A nanobody against a Comamonas DNA-binding protein

The starting design is a 113-residue nanobody (VHH) with no reliably predicted way of sitting on its target, a DNA-binding protein from Comamonas, or possibly one domain of it. All structures and binding outcomes here are computational estimates, and none has been measured.

Target: MIEEKVEVKISKQDYESFMKSWLTVYQLSQKFPAFSENSIRALIYASKPRLRAKSKNGEEYVPGNGLAHAIRKVGRRVLIDECAFAEWINSQSAS

Starting design: EVQLVESGGGVVQPGGSLRLSCVASRIIDSDSIIAWYRQTPGNQRDWLATIIDERIRLYADSVKGRFTVSRDNAKNTVYLQMNSLRPEDTALYYCRDQLYNYWGQGTLVTVSS

The predicted pose of the binder on its target:
């Protein structure tokens, strides 16, 4: 069983810029004031499918909100890609 | 409060290989972002490679093809496999928790004939 691995060569300058884009929930709320820390945590929770109901005939799931690819868990902490979050906001039409 | 400890450094001849290890005292899991840097006297720390999760590995141009970063989640350890070593790879090597800016004490690698 082989999981896909992505190896990327980048310049040192590009690496530093890339890594600056990963923000904590607090940092993200400071850059996007319309979103409180609590609302960002709710968006993160909603980023993956969740069980809505069980019945005799199976399970019903609420689909994720599309933010999952922007989210990285580090230990008990969650980080968000600033650029991906901004793109996600634009895709929601509620801008 | 979190300590990162590098090990595996030593003296090796040009063309040789070494594997460095980075172990955290408290918290490293599959979601940690661990980077390797090296430093020569009088210079700033120089980025080499980063492992972001189980999938993503980033490499500086100077070391891609010779160095490989990997992770063993069961051992809470990140590795840097260094092959085809050259005298210019002589340096003090550090691992870093990229997001919280924790650094280890470093492990010395000397490549000399």
């Amino acid at each position: 069983m082989i999981e896909e691995k992505v190896e990327v060569k980048i310049s040192k300058q590009d690496y530093e810029s890339f890594m600056k884009s990963w923000l904590t929930v607090y940092q993200l709320s400071q850059k996007f004031p319309a979103f409180s820390e609590n609302s960002i945590r709710a968006l993160i929770y909603a980023s993956k499918p969740r069980l809505r109901a069980k019945s005799k005939n199976g399970e019903e799931y609420v689909p994720g909100n599309g933010l999952a690819h922007a989210i990285r868990k580090v230990g008990r902490r969650v980080l968000i890609d600033e650029c991906a979050f901004a793109e996600w906001i634009n895709s929601q039409s509620a801008s | 409060e979190v300590q990162l400890v590098e090990s595996g450094g030593g003296v090796v001849q040009p063309g040789g290989s070494l594997r460095l290890s980075c172990v955290a005292s408290r918290i490293i899991d599959s979601d940690s972002i661990i980077a390797w840097y090296r430093q020569t006297p009088g210079n700033q720390r120089d980025w080499l490679a980063t492992i972001i999760d189980e999938r993503i590995r980033l490499y500086a141009d100077s070391v891609k093809g010779r160095f490989t970063v990997s992770r063993d989640n069961a051992k809470n350890t990140v590795y840097l496999q260094m092959n085809s070593l050259r005298p210019e790879d002589t340096a003090l090597y550090y691992c870093r928790d990229q997001l919280y800016n924790y650094w280890g004490q470093g492990t010395l690698v000397t490549v000399s004939s």

Residues are numbered sequentially along each chain, not by an antibody scheme. Mutations are always in the nanobody, and each mutant is built from and compared with the current lead, the best design so far.

1. R55, in the nanobody's CDR2 loop, has no assignable contacts in the starting design. What does R55T do? The prediction is essentially unchanged, and the starting design remains the current lead. The mutant has no dependable placement either, so the comparison says little about which side chain belongs here.

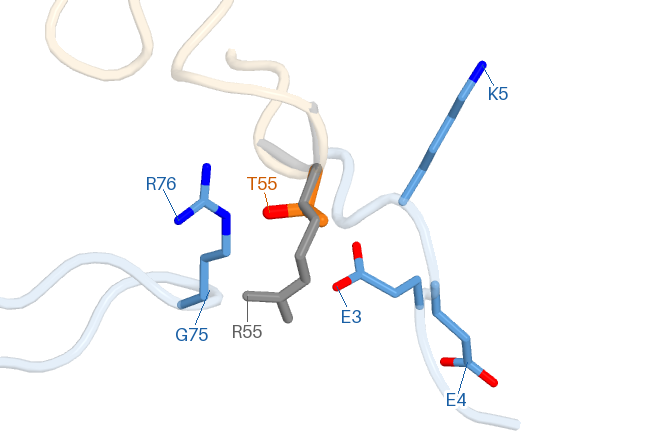
R55T near target E3, K5 and R76, with the old binder laid onto the new pose, the old side chain in gray, the new one in orange and target residues in blue. The close-ups each come from a single predicted structure, whose polar contacts are dashed; the text goes by what most predictions agree on, which may be fewer bonds.

2. I56 in CDR2 and L99 in CDR3 also have no known partners. How does a mutant with I56V and L99V fare? It comes out ahead in the prediction and becomes the current lead. The nanobody now has a defined position, with V56 against target V74 and V99 against target Y26. Smaller hydrophobic side chains may let the loops fit more closely, but neither mutation can be credited alone.

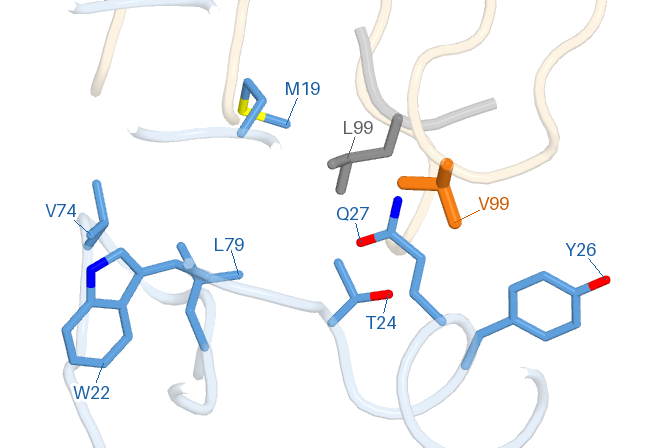
L99V, with target residues including M19, Y26 and Q27.

3. In CDR2, I52 rests against target R77. What follows from I52L, which only moves the branch point of the side chain? The modelled interface improves, and L52 is carried forward. Its backbone hydrogen-bonds to target R77, and the nanobody's framework residue K64 gains contact with target E7. Since the new bond comes from the main chain, leucine probably helps indirectly, by letting the loop settle differently.

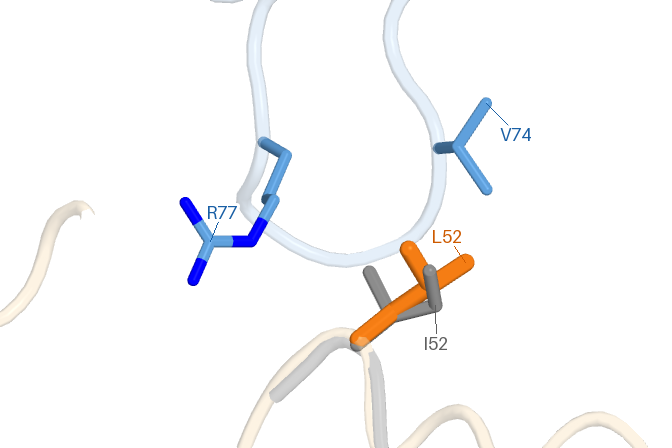
I52L, with target V74 and R77.

4. R57 in CDR2 forms backbone hydrogen bonds with V6 and V8 of a target strand, touches target E7 and lies near the positive target K5. Is R57F better, worse or much the same? This mutant is more likely to bind, by the model, and takes over as the current lead. F57 keeps the backbone bonds and lies against both K5 and E7, while nanobody D61 gains a backbone bond with target I10. The ring plausibly covers the hydrocarbon portions of the two charged side chains without repelling the lysine.

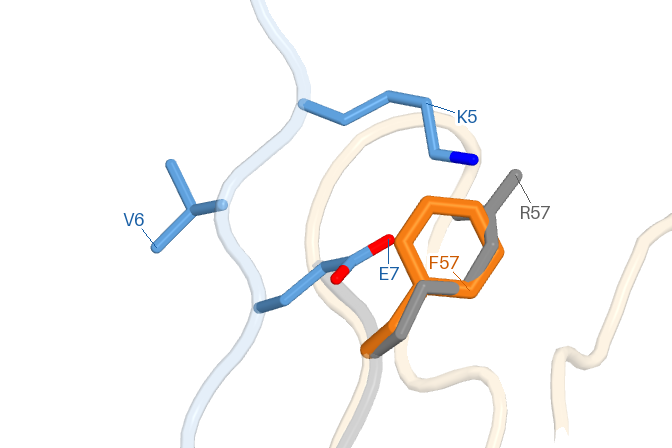
R57F, with target K5, V6 and E7.

5. Q98 in CDR3 hydrogen-bonds to target Y15, contacts Y15 and M19, and bonds through its backbone to target Q27. What is the effect of Q98E? The two designs come out level in the prediction, so Q98 stays. E98 retains both hydrogen bonds and the M19 contact, though it no longer packs against Y15. Either side chain can accept a hydrogen bond from tyrosine, which may be why the added charge matters little.

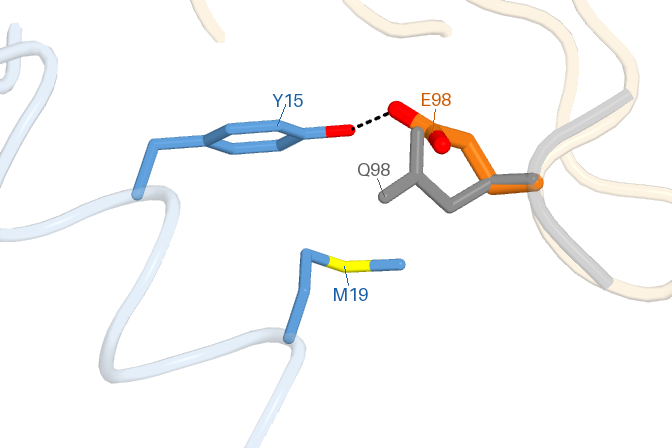
Q98E, with target Y15 and M19.

6. Y100 in CDR3 leans on target Y26. What happens when Y100R exchanges the ring for a long, positive side chain? The modelled interface holds steady, and the current lead is retained. R100 leans on Y26 too. Arginine's flat end group and hydrocarbon stem can both lie against an aromatic ring, so it appears to be an adequate substitute.

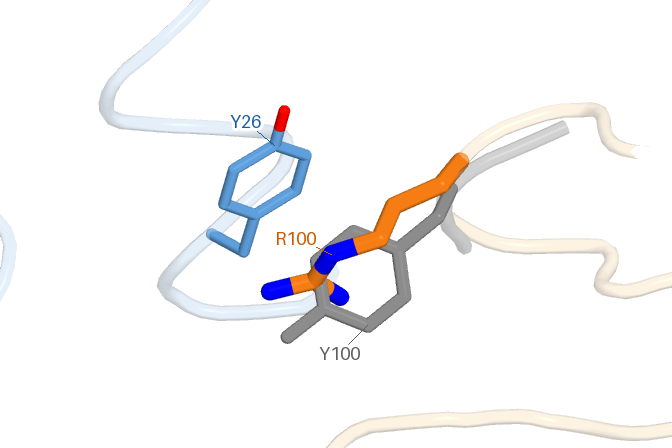
Y100R, with target Y26.

7. Nanobody F57 covers target K5 and E7 and pairs its backbone with target V6 and V8. How does F57P compare? The modelled interface deteriorates sharply, and F57 stays. P57 keeps the V8 bond but loses the V6 bond and both side-chain contacts. Elsewhere, nanobody D61 loses its bond with target I10, nanobody E54 stops packing on target R76, and nanobody R71 comes near the like-charged target R77. Proline has no backbone NH to donate, so it probably disrupts the strand pairing as well as removing the ring.

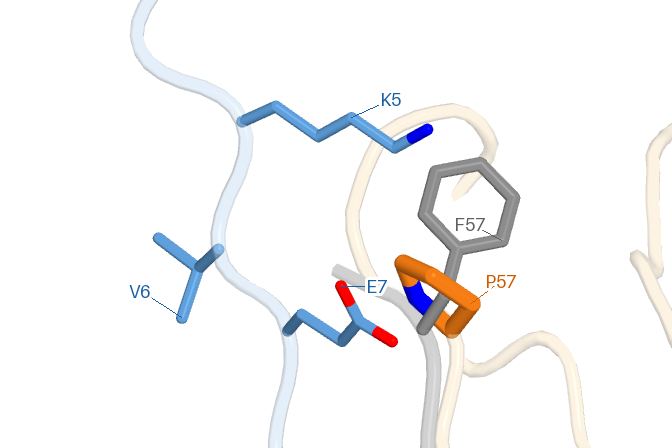
F57P, with target K5, V6 and E7.

8. In CDR1, the backbone of S32 hydrogen-bonds to target R77, and I33 touches target M19 and R77. In CDR2, D53 sits against target G75 and bonds to the backbone of target R76. What do S32Q, I33D and D53M do together? The mutant falls far behind in the prediction and is set aside. It has no reliable placement on the target. A charge beside M19 or the loss of aspartate's hydrogen bond could be responsible, but the three effects cannot be separated.

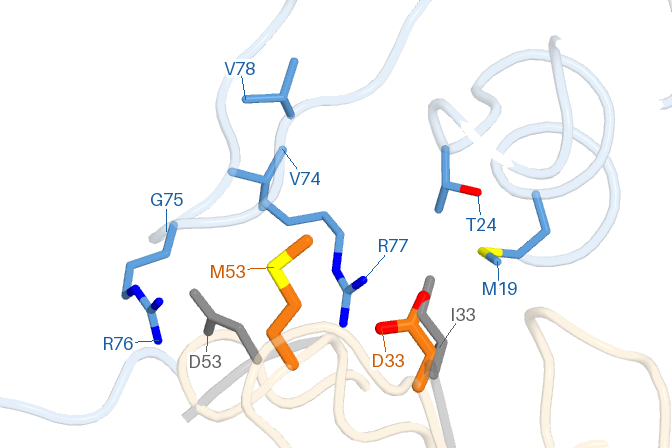
D53M and I33D, with the mutant laid onto the earlier design's pose near target M19, G75, R76 and R77.

9. Y59 in CDR2 lies against target E7 and pairs its backbone with target V8 and I10. Where does Y59R leave the design? It is less likely to bind, by the model, so Y59 is kept. R59 preserves the backbone bonds and forms a salt bridge with E7, but it also presses against the positive target K9, and nanobody E54 loses its packing on target R76. Repulsion from K9 and the loss of the ring may outweigh the salt bridge.

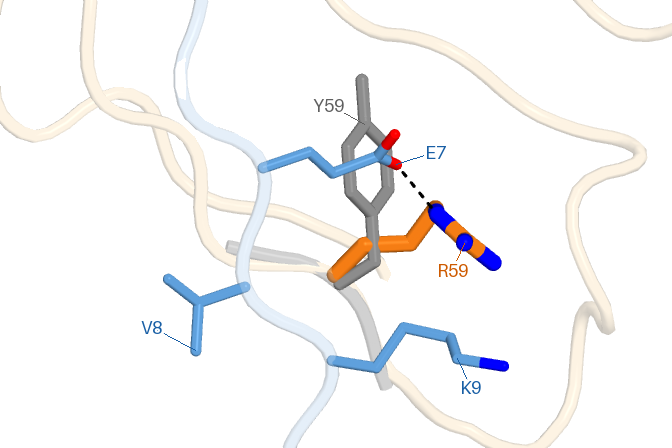
Y59R, with target E7, V8 and K9.

10. Nanobody I33 touches target M19 and R77. Nanobody E54 and R55 contact and form salt bridges with target R76 and E3, respectively, and R55 also shares a backbone bond with target V6. What comes of combining I33V, E54S and R55A? Predicted binding is much poorer, and the current lead stands. The model can no longer place the nanobody with confidence. Removing two salt bridges while trimming a hydrophobic side chain may cost too much at once, though each mutation's share is unknown.

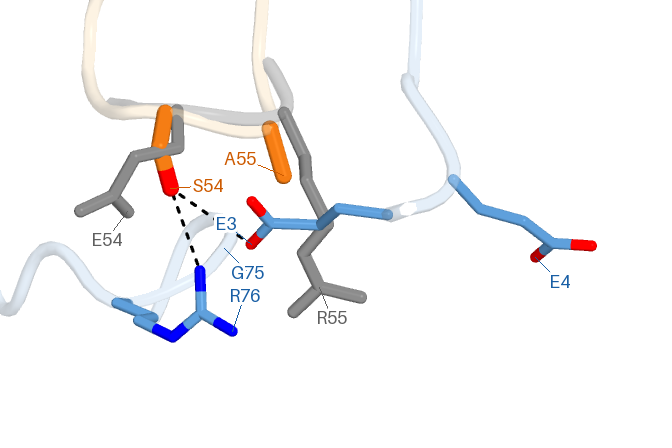
R55A and E54S, with target E3, E4, G75 and R76.

11. Nanobody F57 lies along target K5 to V8, while in CDR3, V99 touches target Y26 and Q27 and Y100 touches Y26. How do F57V, V99I and Y100P work out together? The mutant is far less likely to bind, by the model, and is dropped. No dependable arrangement of the complex emerges. Two aromatic rings are gone and proline constrains CDR3, all plausible costs, but no single cause is established.

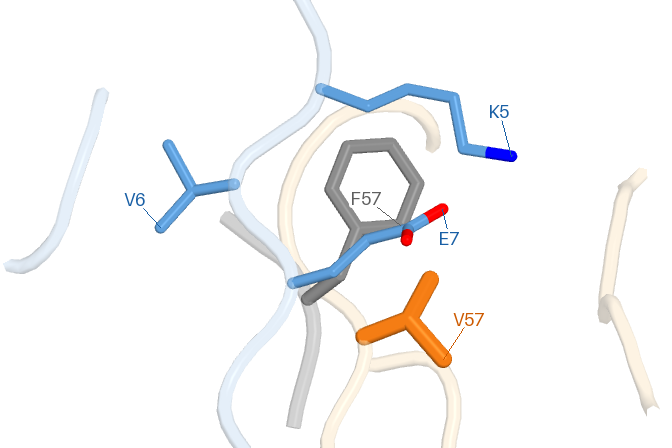
F57V, with target K5, V6 and E7.

12. Nanobody D53 sits against target G75 and hydrogen-bonds to the backbone of target R76. What does D53Y do on its own? The modelled interface deteriorates severely, so D53 stays. This one mutation is enough to leave the nanobody without a reliable position. The target loop seems to suit a short hydrogen-bond acceptor and may have little room for bulk, a reading that also fits the mutant containing D53M.

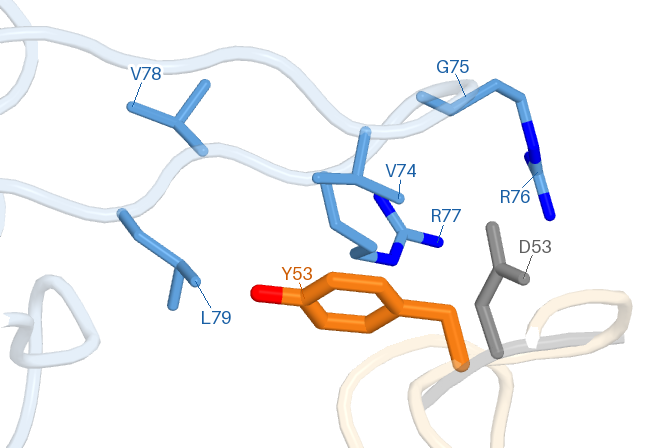
D53Y, with target residues including G75, R76 and R77.

13. I34 in CDR1 has no consistent contact with the target, and Y100 in CDR3 rests on target Y26. What is the result of I34M with Y100R? The prediction barely moves, and neither mutation is adopted here. M34 likewise has no steady partner, and R100 keeps the Y26 contact. Nanobody L52 and E54 lose their packing on target F18 and R76, respectively, yet these losses carry no evident net cost.

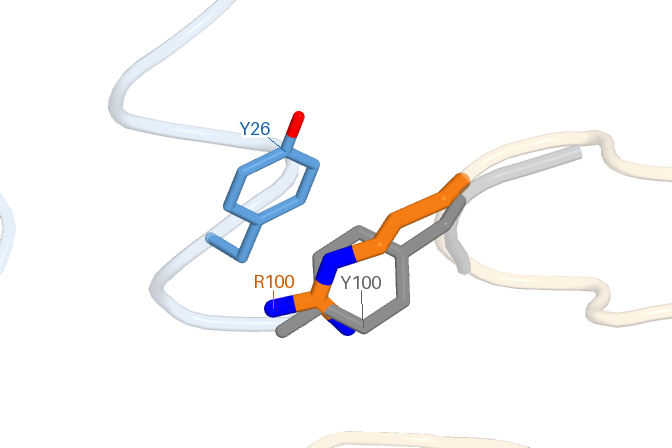
Y100R, with target Y26.

14. Nanobody I33 reaches both M19 and R77 on the target. How does I33V, the removal of one carbon, fare alone? It comes out behind in the prediction, and I33 is retained. V33 still touches R77 but no longer M19, and nanobody E54 again loses its packing on target R76. That second loss also occurred in mutant 13 without a net penalty, so the missing hydrophobic contact with M19 is the likelier explanation.

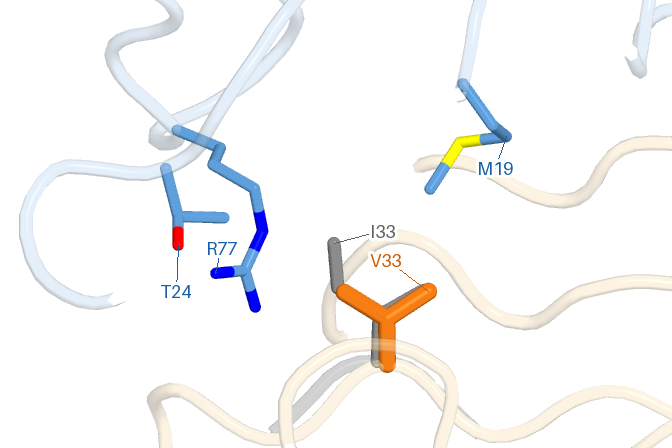
I33V, with target M19, T24 and R77.

15. In the current lead, nanobody L52 nestles against target F18 and V74 and bonds through its backbone to target R77. L58, also in CDR2, contacts target V8 and Y15. What happens with L52Q and L58G? The mutant lands well behind in the prediction, by a large margin, and both leucines stay. Its position on the target is unresolved. Making one hydrophobic side chain polar and deleting the other probably undermines the packing, and glycine may loosen the strand, but the mutations are not tested separately.

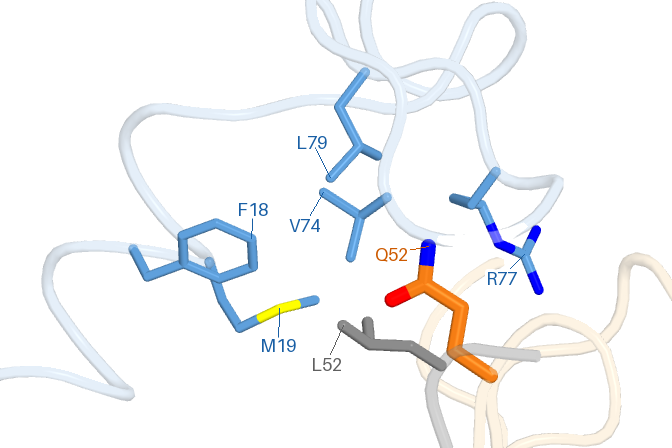
L52Q, with the mutant laid onto the earlier design's pose near target F18, V74 and R77.

16. Nanobody R55 contacts and forms a salt bridge with target E3, and shares a backbone bond with target V6. In CDR3, Y100 touches target Y26, while N101 has no regular partner. What do R55N, Y100R and N101D do together? The modelled interface improves, making this mutant the current lead. N55 hydrogen-bonds to E3 and keeps the V6 bond, R100 lies on Y26, and D101 makes no lasting contact. Nanobody D53 gains packing on target R77, while nanobody E54 loses its packing on target R76 and nanobody D61 its bond with target I10. Y100R alone made little difference, which points toward the other mutations or the combination, but the contacts do not clearly explain the gain.

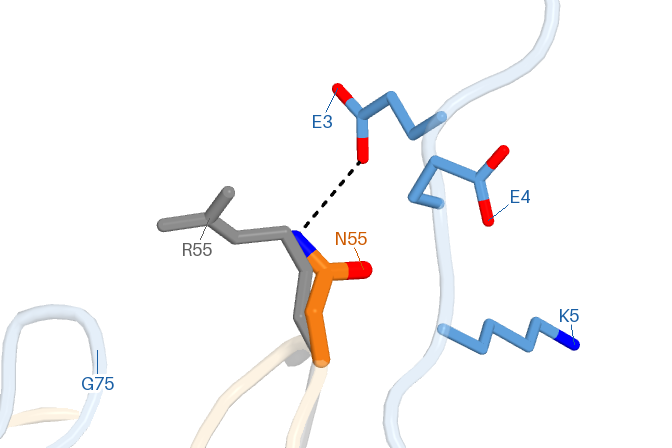
R55N, with target E3, E4, K5 and G75.

Mutant 16 is the best design overall, carrying I52L, R55N, I56V, R57F, L99V, Y100R and N101D. It comes out far ahead of the starting design in the prediction, although confidence in its modelled interface is only moderate.

Final design: EVQLVESGGGVVQPGGSLRLSCVASRIIDSDSIIAWYRQTPGNQRDWLATILDENVFLYADSVKGRFTVSRDNAKNTVYLQMNSLRPEDTALYYCRDQVRDYWGQGTLVTVSS

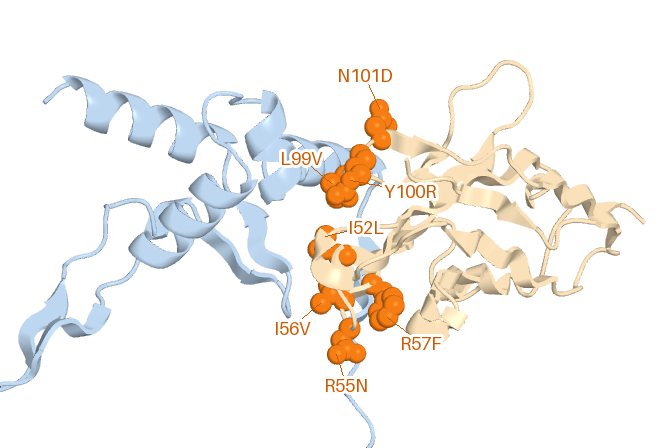
The whole final complex, with the target in pale blue, the nanobody in pale orange and the side chains that differ from the start as orange spheres.

For this target, the predictions favor a binder that pairs its backbone with the strand from V6 to I10, as nanobody positions 55, 57 and 59 do. Uncharged aromatic side chains at 57 and 59 suit the alternating charges of target K5, E7 and K9. Around the target's 74 to 77 segment, the model prefers leucine at nanobody position 52, a short hydrogen-bonding aspartate at 53, and isoleucine at 33, long enough to reach target M19. The best design also sets hydrophobic V56 against target V74, L58 against target V8 and Y15, and V99 against target Y26 and Q27, though none of these is tested alone. Its framework adds W47 against target I10, K12 and Y15, and a salt bridge from D46 to target K12.

There is more latitude at nanobody position 98, where glutamine or glutamate can bond to target Y15, and at 100, where tyrosine or arginine can lie on target Y26. The predictions argue against proline in the paired strand, arginine beside target K5 or K9, a bulky residue at 53 and a shorter one at 33. They also discourage replacing the leucines at 52 and 58 together with polar or minimal residues.